A helical minibinder against a polymerase beta nucleotidyltransferase domain protein

The target is a polymerase beta nucleotidyltransferase domain-containing protein from Eubacteriales, possibly a single domain of it.

Target sequence: MEQSIVIKNLANILEQSNISYHFDASTSVFIHGIDFEMDDIDIVFMYSEREKVKEVFKDYKMSLSERVCEIGLEYFFIEVEGQQVHCLFYESSKAINQDEFNKDAEVLLIDGQKMMVQSLEFYLKYSRDKQKLKPRIREYLAQR

Starting binder, 65 residues: MLTKEQQKAFNLVLKVLRELEKAGISDTSLHYMYQKIKASFNMSKEEFEKIFKLALEKFDEEYGN

Structure prediction before any mutation:
């Protein structure tokens, strides 16, 4: 299934389930309409949403959970309509709380579907300097 | 010419970046990694930003971007 359709379906499920999330990384760049070949779909959550996400996607193929303890990250992968989806869950802290999580994202309306998406400005600020998408993102922002 | 504390921070950032790369999720929000690791060391924001950038440069050399 096309990635754009899978993304829309994922957003619909997450919004209907009242789960706090945002699409992240190059997935957010793709959703903003910058044309490139995206690999996998990336979604970030607060750790408290972990059990809801597992329940909502219980009928999909799901990998075992892995952890990066140094940064309070748990992640697993699900397969949705032939697309691999990376689900990342960050433990809250003073530096990573719901308010900070909300500041990373903006609300977009894509073909009538509400989506929480990492802003292009945030991605430019917090991605590697050598990220090949950055010149295209800057050009896109200059034309808005 | 890193101090012992700076070298530990550099190694940890680089270790985490390598772990995320192996998992295929290294392009996720570096902000969360930055904030969490920074909290583990007693150094100024400016000092940690320098170390973080050095680790990113080393990581980029290893992984081509």
């Amino acid at each position: 299934m096309e990635q754009s359709i899978v993304i829309k379906n994922l957003a619909n499920i997450l919004e209907q389930s009242n789960i706090s999330y945002h699409f992240d990384a190059s997935t957010s760049v793709f959703i903003h309409g910058i044309d490139f070949e995206m690999d996998d779909i990336d979604i970030v959550f607060m750790y408290s949403e972990r059990e809801k996400v597992k329940e909502v996607f219980k009928d999909y193929k799901m990998s075992l959970s892995e952890r990066v303890c140094e940064i309070g990250l748990e992640y697993f992968f699900i397969e949705v309509e032939g697309q691999q989806v990376h689900c990342l869950f960050y433990e809250s802290s003073k530096a990573i709380n719901q308010d900070e999580f909300n500041k990373d994202a903006e609300v977009l309306l894509i073909d009538g579907q509400k989506m929480m998406v990492q802003s292009l400005e945030f991605y430019l600020k917090y991605s590697r300097d050598k990220q090949k998408l950055k010149p295209r993102i800057r050009e896109y922002l200059a034309q808005r | 010419m890193l101090t012992k504390e700076q070298q530990k921070a550099f190694n940890l950032v680089l270790k985490v970046l390598r772990e995320l790369e192996k998992a295929g999720i290294s392009d996720t929000s570096l902000h969360y990694m930055y904030q969490k690791i920074k909290a583990s060391f007693n150094m100024s924001k400016e000092e940690f930003e320098k170390i973080f950038k050095l680790a990113l440069e080393k990581f980029d050399e290893e992984y081509g971007n």

The site spans the target's strand residues Tyr75, Leu88 and Tyr90, loops bearing Asp24, Glu70, Ile71, Ile96 and Arg128, and a helix with Phe122 and Tyr126. The binder's first helix lies against Glu70, its second crosses the middle, and its third reaches Arg128. Every structure and binding effect described here is computed, not measured. Each variant is made from the incumbent, the best design so far.

1. A23K replaces a first-helix alanine resting on the target's Tyr75. The variant scores level with the starting design, which stays the incumbent. The lysine keeps Tyr75, touches Val68 and forms a salt bridge with Glu66 on the target, but contacts lost by binder Ile25 and Asp27 may offset this.

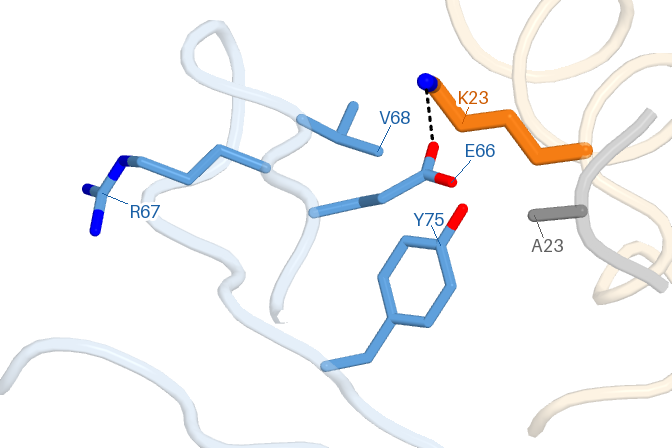
A23K, with the old side chain gray, the new one orange, and target Glu66, Val68 and Tyr75 blue. Throughout, dashed lines are the polar contacts of just the one model drawn; a bond that most other predictions lack is treated as absent in the text.

2. I25L alters a second-helix residue nestled against target Tyr75, Phe77, His86 and Leu88. Predicted binding is essentially unchanged. Leucine retains only Tyr75 and His86, so the exact fit on this patch seems forgiving.

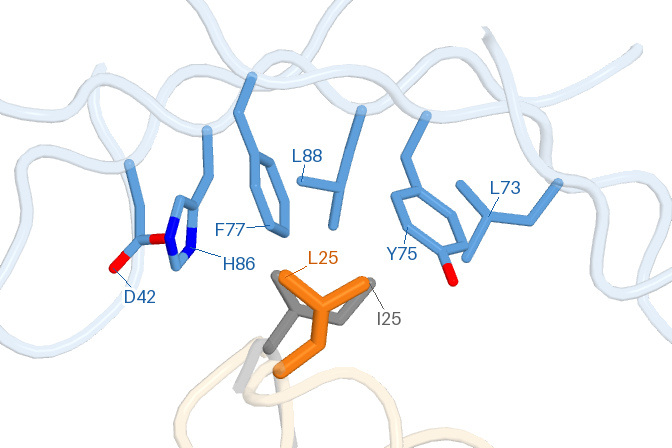
I25L beside target Tyr75, Phe77, His86 and Leu88.

3. L30F and L56E replace a second-helix leucine lying on target Tyr126 and Ser127 and a third-helix leucine grazing Arg128. The pair scores on a par with the incumbent. Phe30 meets target Tyr126 and Arg128, while Glu56 hydrogen-bonds to the backbone of target Asp129, where repulsion between the acids may cancel any gain.

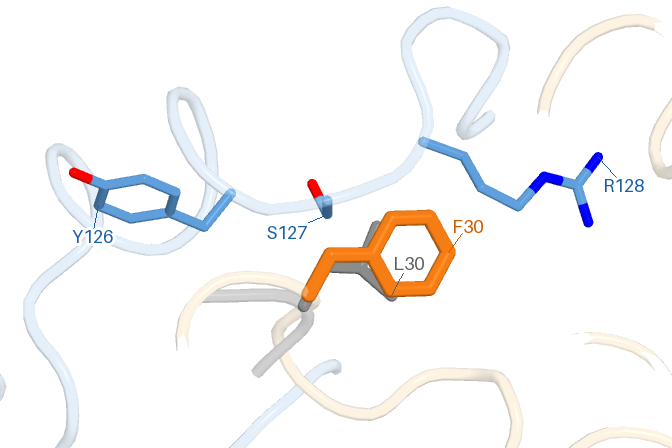
L30F beside target Tyr126, Ser127 and Arg128.

4. L20K puts a charge in the first helix, where leucine only brushes target Val68, Ile71 and Leu73. It is predicted to destabilize the complex severely. The lysine finds no lasting partner on the target. Probably a charge is costly beside this greasy patch, or the leucine supports the binder's own fold.

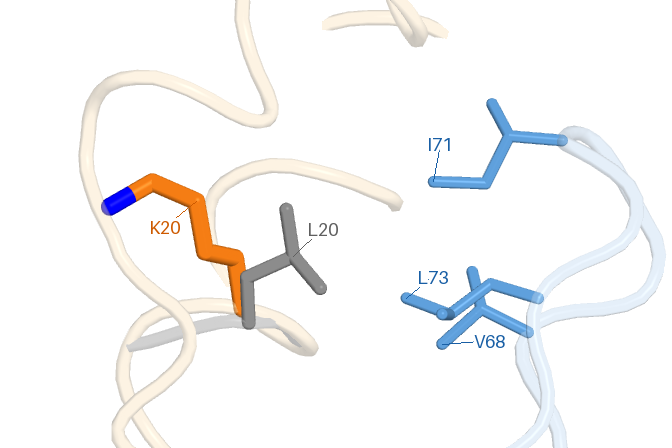
L20K near target Val68, Ile71 and Leu73.

5. L20W enlarges that same leucine, and D27S shortens a second-helix aspartate that hydrogen-bonds to target Tyr123, Gln131 and the Ser26 backbone. This variant is expected to be a much weaker binder. It cannot be placed reliably on the target, so there are no contacts to explain the result or divide the blame.

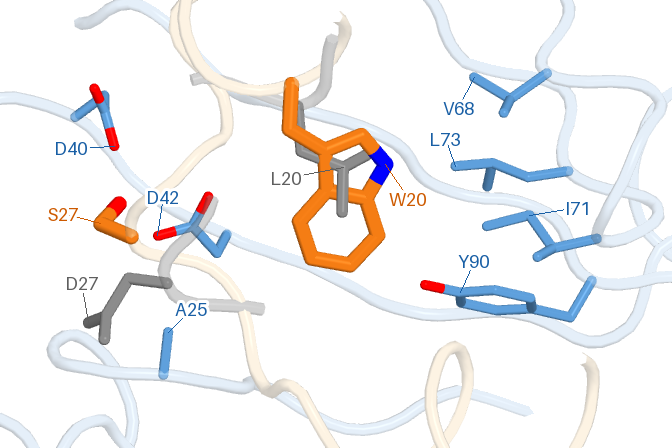
D27S and L20W, with target Ala25, Asp42, Ile71 and Leu73.

6. F59D replaces a third-helix phenylalanine leaning on target Arg128. The variant scores about the same as the incumbent. The aspartate forms a salt bridge with that arginine, as does binder Glu21, apparently a fair trade for the ring's packing.

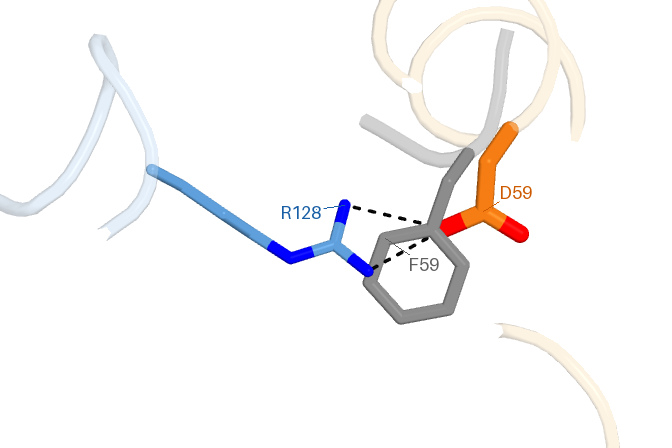
F59D beside target Arg128.

7. K36M changes a second-helix lysine lying against target Ile71 and Ile96, and F59Q again removes the ring on Arg128. Together they are predicted to weaken binding. Methionine touches both isoleucines and glutamine hydrogen-bonds to the arginine, so the contacts offer no clear cause. Since position 59 tolerates aspartate, suspicion falls on losing Lys36, though that swap is not isolated.

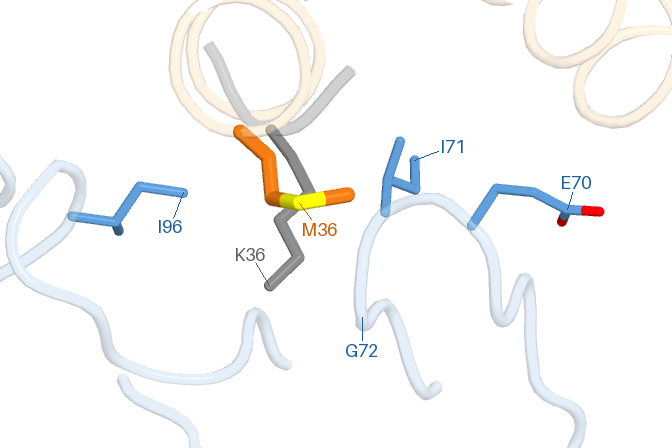
K36M with target Ile71 and Ile96.

8. S29N lengthens a second-helix serine that hydrogen-bonds to target Asp24 and Gln118. The predicted stability of the complex hardly moves. Asparagine keeps only the bond from its backbone to Asp24, while binder Thr28 gains one to target Tyr90. The serine's side-chain bonds may therefore be worth little.

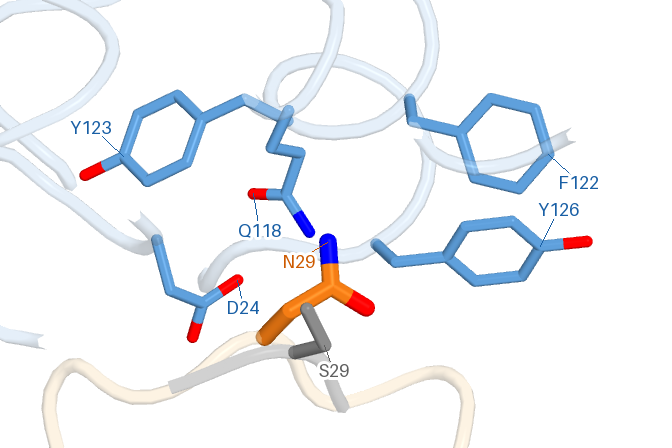
S29N near target Asp24, Gln118 and Phe122.

9. L20W, at the leucine skimming target Val68, Ile71 and Leu73, comes with K36S, at the lysine on Ile71 and Ile96. The variant scores below the incumbent. Tryptophan reaches target Leu73, and serine bonds to the Ile71 backbone, but binder Val16 leaves target Glu70 and binder Thr28 loses its bond to Asp24. The bulky ring may displace the first helix, although either swap could be responsible.

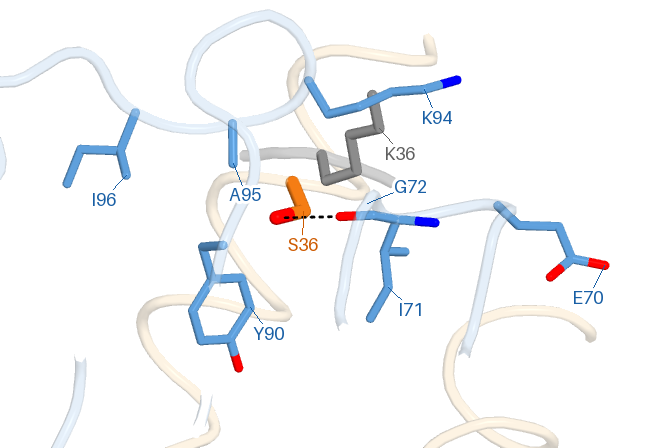
K36S among target Ile71, Ala95 and Ile96.

10. T28P and Y32F remove two second-helix hydroxyls. The threonine bonds to target Asp24 and touches Leu88, and the tyrosine bonds to target His22 and Asp104. Predicted binding stays about even. Proline makes no persistent contact, while phenylalanine keeps the ring's packing against target Tyr90, Ile96 and Phe101 and adds Val44. Those hydrogen bonds look dispensable in this pose.

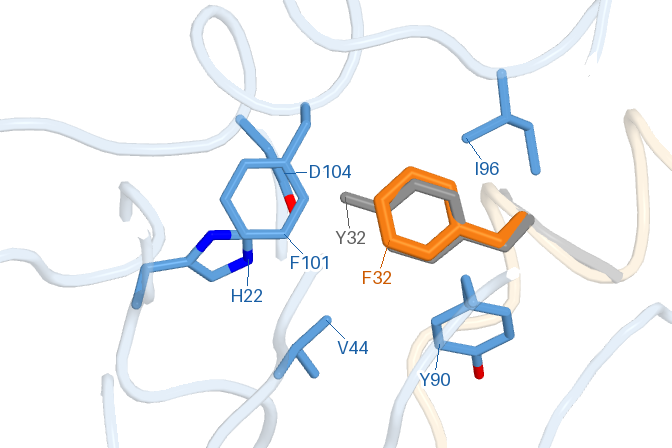
Y32F among target His22, Tyr90, Ile96, Phe101 and Asp104.

11. S29A strips the hydroxyl from the serine bonded to target Asp24 and Gln118. The swap is predicted to strengthen binding greatly, and this variant becomes the incumbent. Alanine merely grazes target Tyr90, but the binder shifts, and its Asp27 now bonds to target Gln118 and touches Phe122. Alanine favors a helix and has no polar side chain to bury, which may allow a seating that serine and asparagine do not.

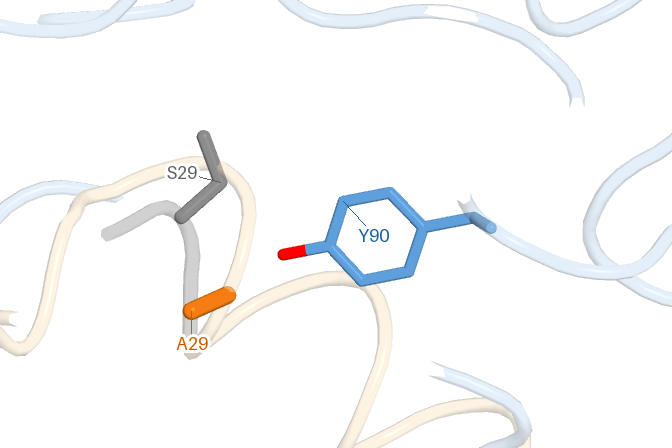
S29A near target Tyr90, with the old binder laid onto the new pose.

12. With Ala29 carried forward, L20F and Y32W enlarge a leucine now resting on target Ile71 and a tyrosine on Tyr90 and Ile96. The variant scores far below the incumbent. The rings add target Leu73 and Phe101, respectively, but binder Val16 comes away from target Glu70. Crowding is plausible, though it cannot be assigned to one ring.

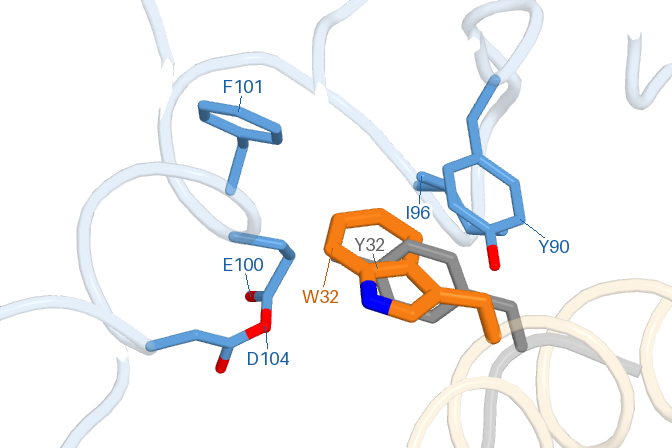
Y32W with target Tyr90, Ile96 and Phe101.

13. T28Y replaces the threonine that now bonds to target Asp24 and Gln118 and touches Tyr90. A much weaker binder is expected. Tyrosine wedges among target Asp24, Ala25, Asp42 and Leu88 and bonds to the Ile43 and His86 backbones. The binder moves, and its Asp27 loses target Gln118, suggesting that the ring fits only by disturbing the rest of the interface.

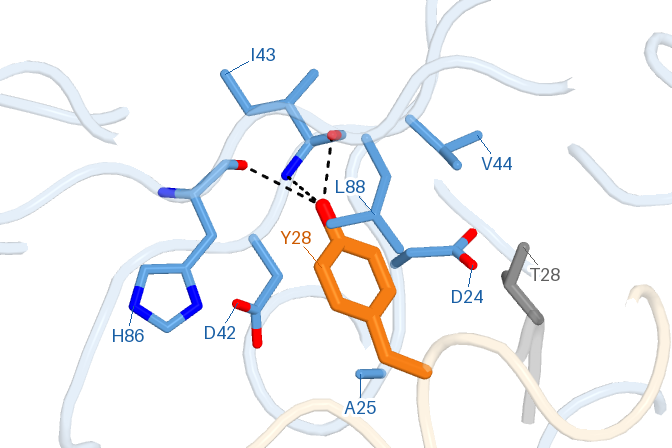
T28Y among target Asp24, Asp42, Ile43, His86 and Leu88, with the old binder laid onto the new pose.

14. L20F and I37V alter two binder residues that both sit on target Ile71. The pair is predicted to destabilize the complex. Phenylalanine moves over to target Val68 and Leu73, valine scarcely reaches Ile71, and binder Val16 again loses target Glu70. A looser grip on this loop is the likely cost.

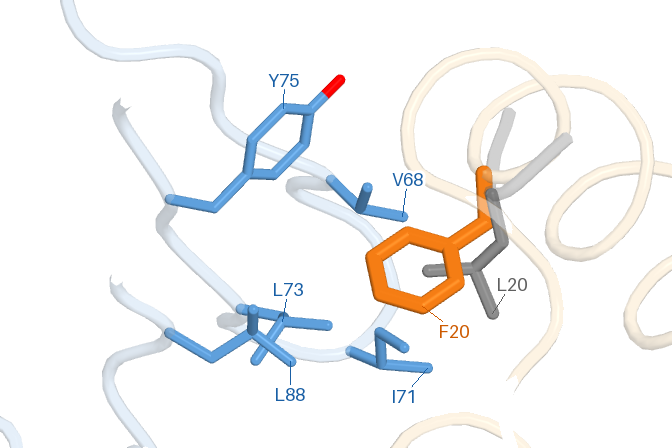
L20F near target Val68, Ile71 and Leu73.

15. K15D reverses a first-helix charge paired with target Glu70, and M33L replaces a second-helix methionine on Ile71. The swaps are predicted to weaken binding sharply. Aspartate has no stable target contact, while leucine touches Ile71, Gly72 and Tyr90 in a shifted pose that takes binder Leu20 off Ile71. The broken salt bridge is a natural suspect, but the leucine may contribute.

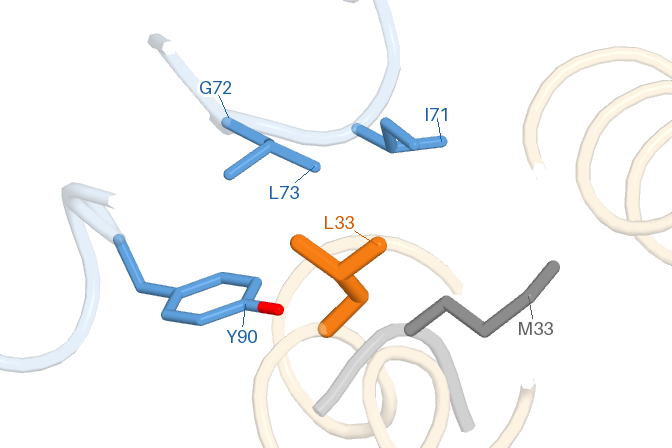
M33L with target Ile71, Gly72 and Tyr90.

16. E19K reverses a first-helix glutamate that touches target Val68 and lies near Glu70, and T28V replaces the threonine bonded to target Asp24 and Gln118. The variant scores above the incumbent and takes its place. Lysine forms a salt bridge with Glu70, and valine fits against target Asp24, Ala25, Asp42 and Leu88, its backbone bonding to Tyr90. Turning repulsion into attraction and packing without added bulk could both help, and their shares are not separated.

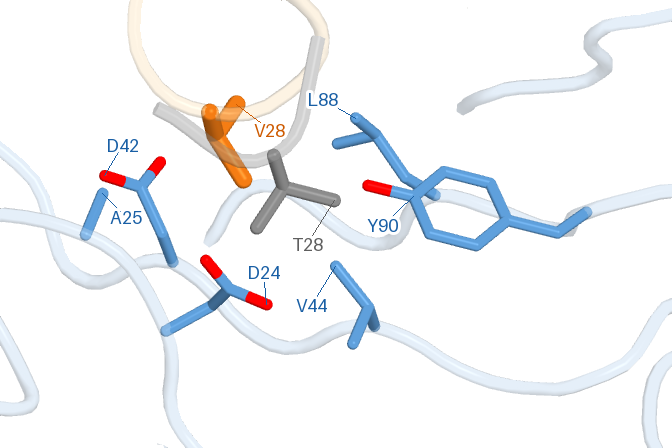
T28V among target Asp24, Ala25, Asp42, Leu88 and Tyr90, with the old binder laid onto the new pose.

The best design carries E19K, T28V and S29A, has a confidently modelled interface, and is expected to be a far stronger binder than the start.

Final sequence: MLTKEQQKAFNLVLKVLRKLEKAGISDVALHYMYQKIKASFNMSKEEFEKIFKLALEKFDEEYGN

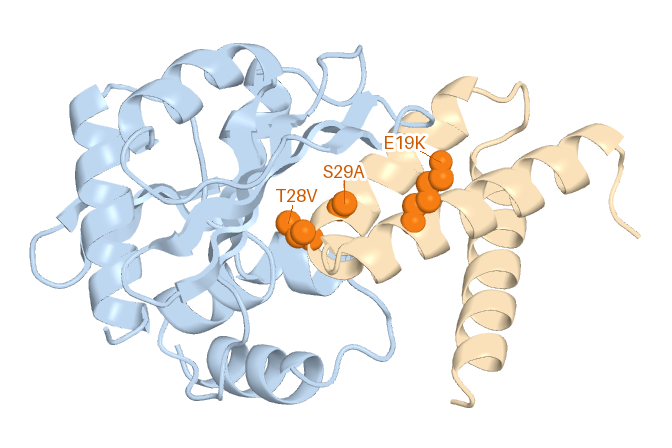
The final complex, with the target pale blue, the binder pale orange, and the changed side chains as orange spheres.

The predictions favor a binder that surrounds the target's Glu70 and Ile71, with lysines at 15 and 19 for the acid and Val16, Leu20, Met33, Lys36 and Ile37 around the isoleucine. In the middle they favor small nonpolar side chains, most clearly alanine at 29 and, less certainly, valine at 28. An aliphatic residue at 25 covers target Tyr75, and tyrosine at 32, or phenylalanine in the starting pose, covers Tyr90 and Ile96. Binder positions 23, 30, 56 and 59 tolerate the swaps tried without gaining from them.

The predictions argue against lysine at 20 and tyrosine at 28. On the evidence of paired swaps only, they also disfavor aromatics at 20, an acid at 15, tryptophan at 32 and replacing Lys36. Side chains that let the helices seat comfortably appear to matter more here than extra contacts or hydrogen bonds.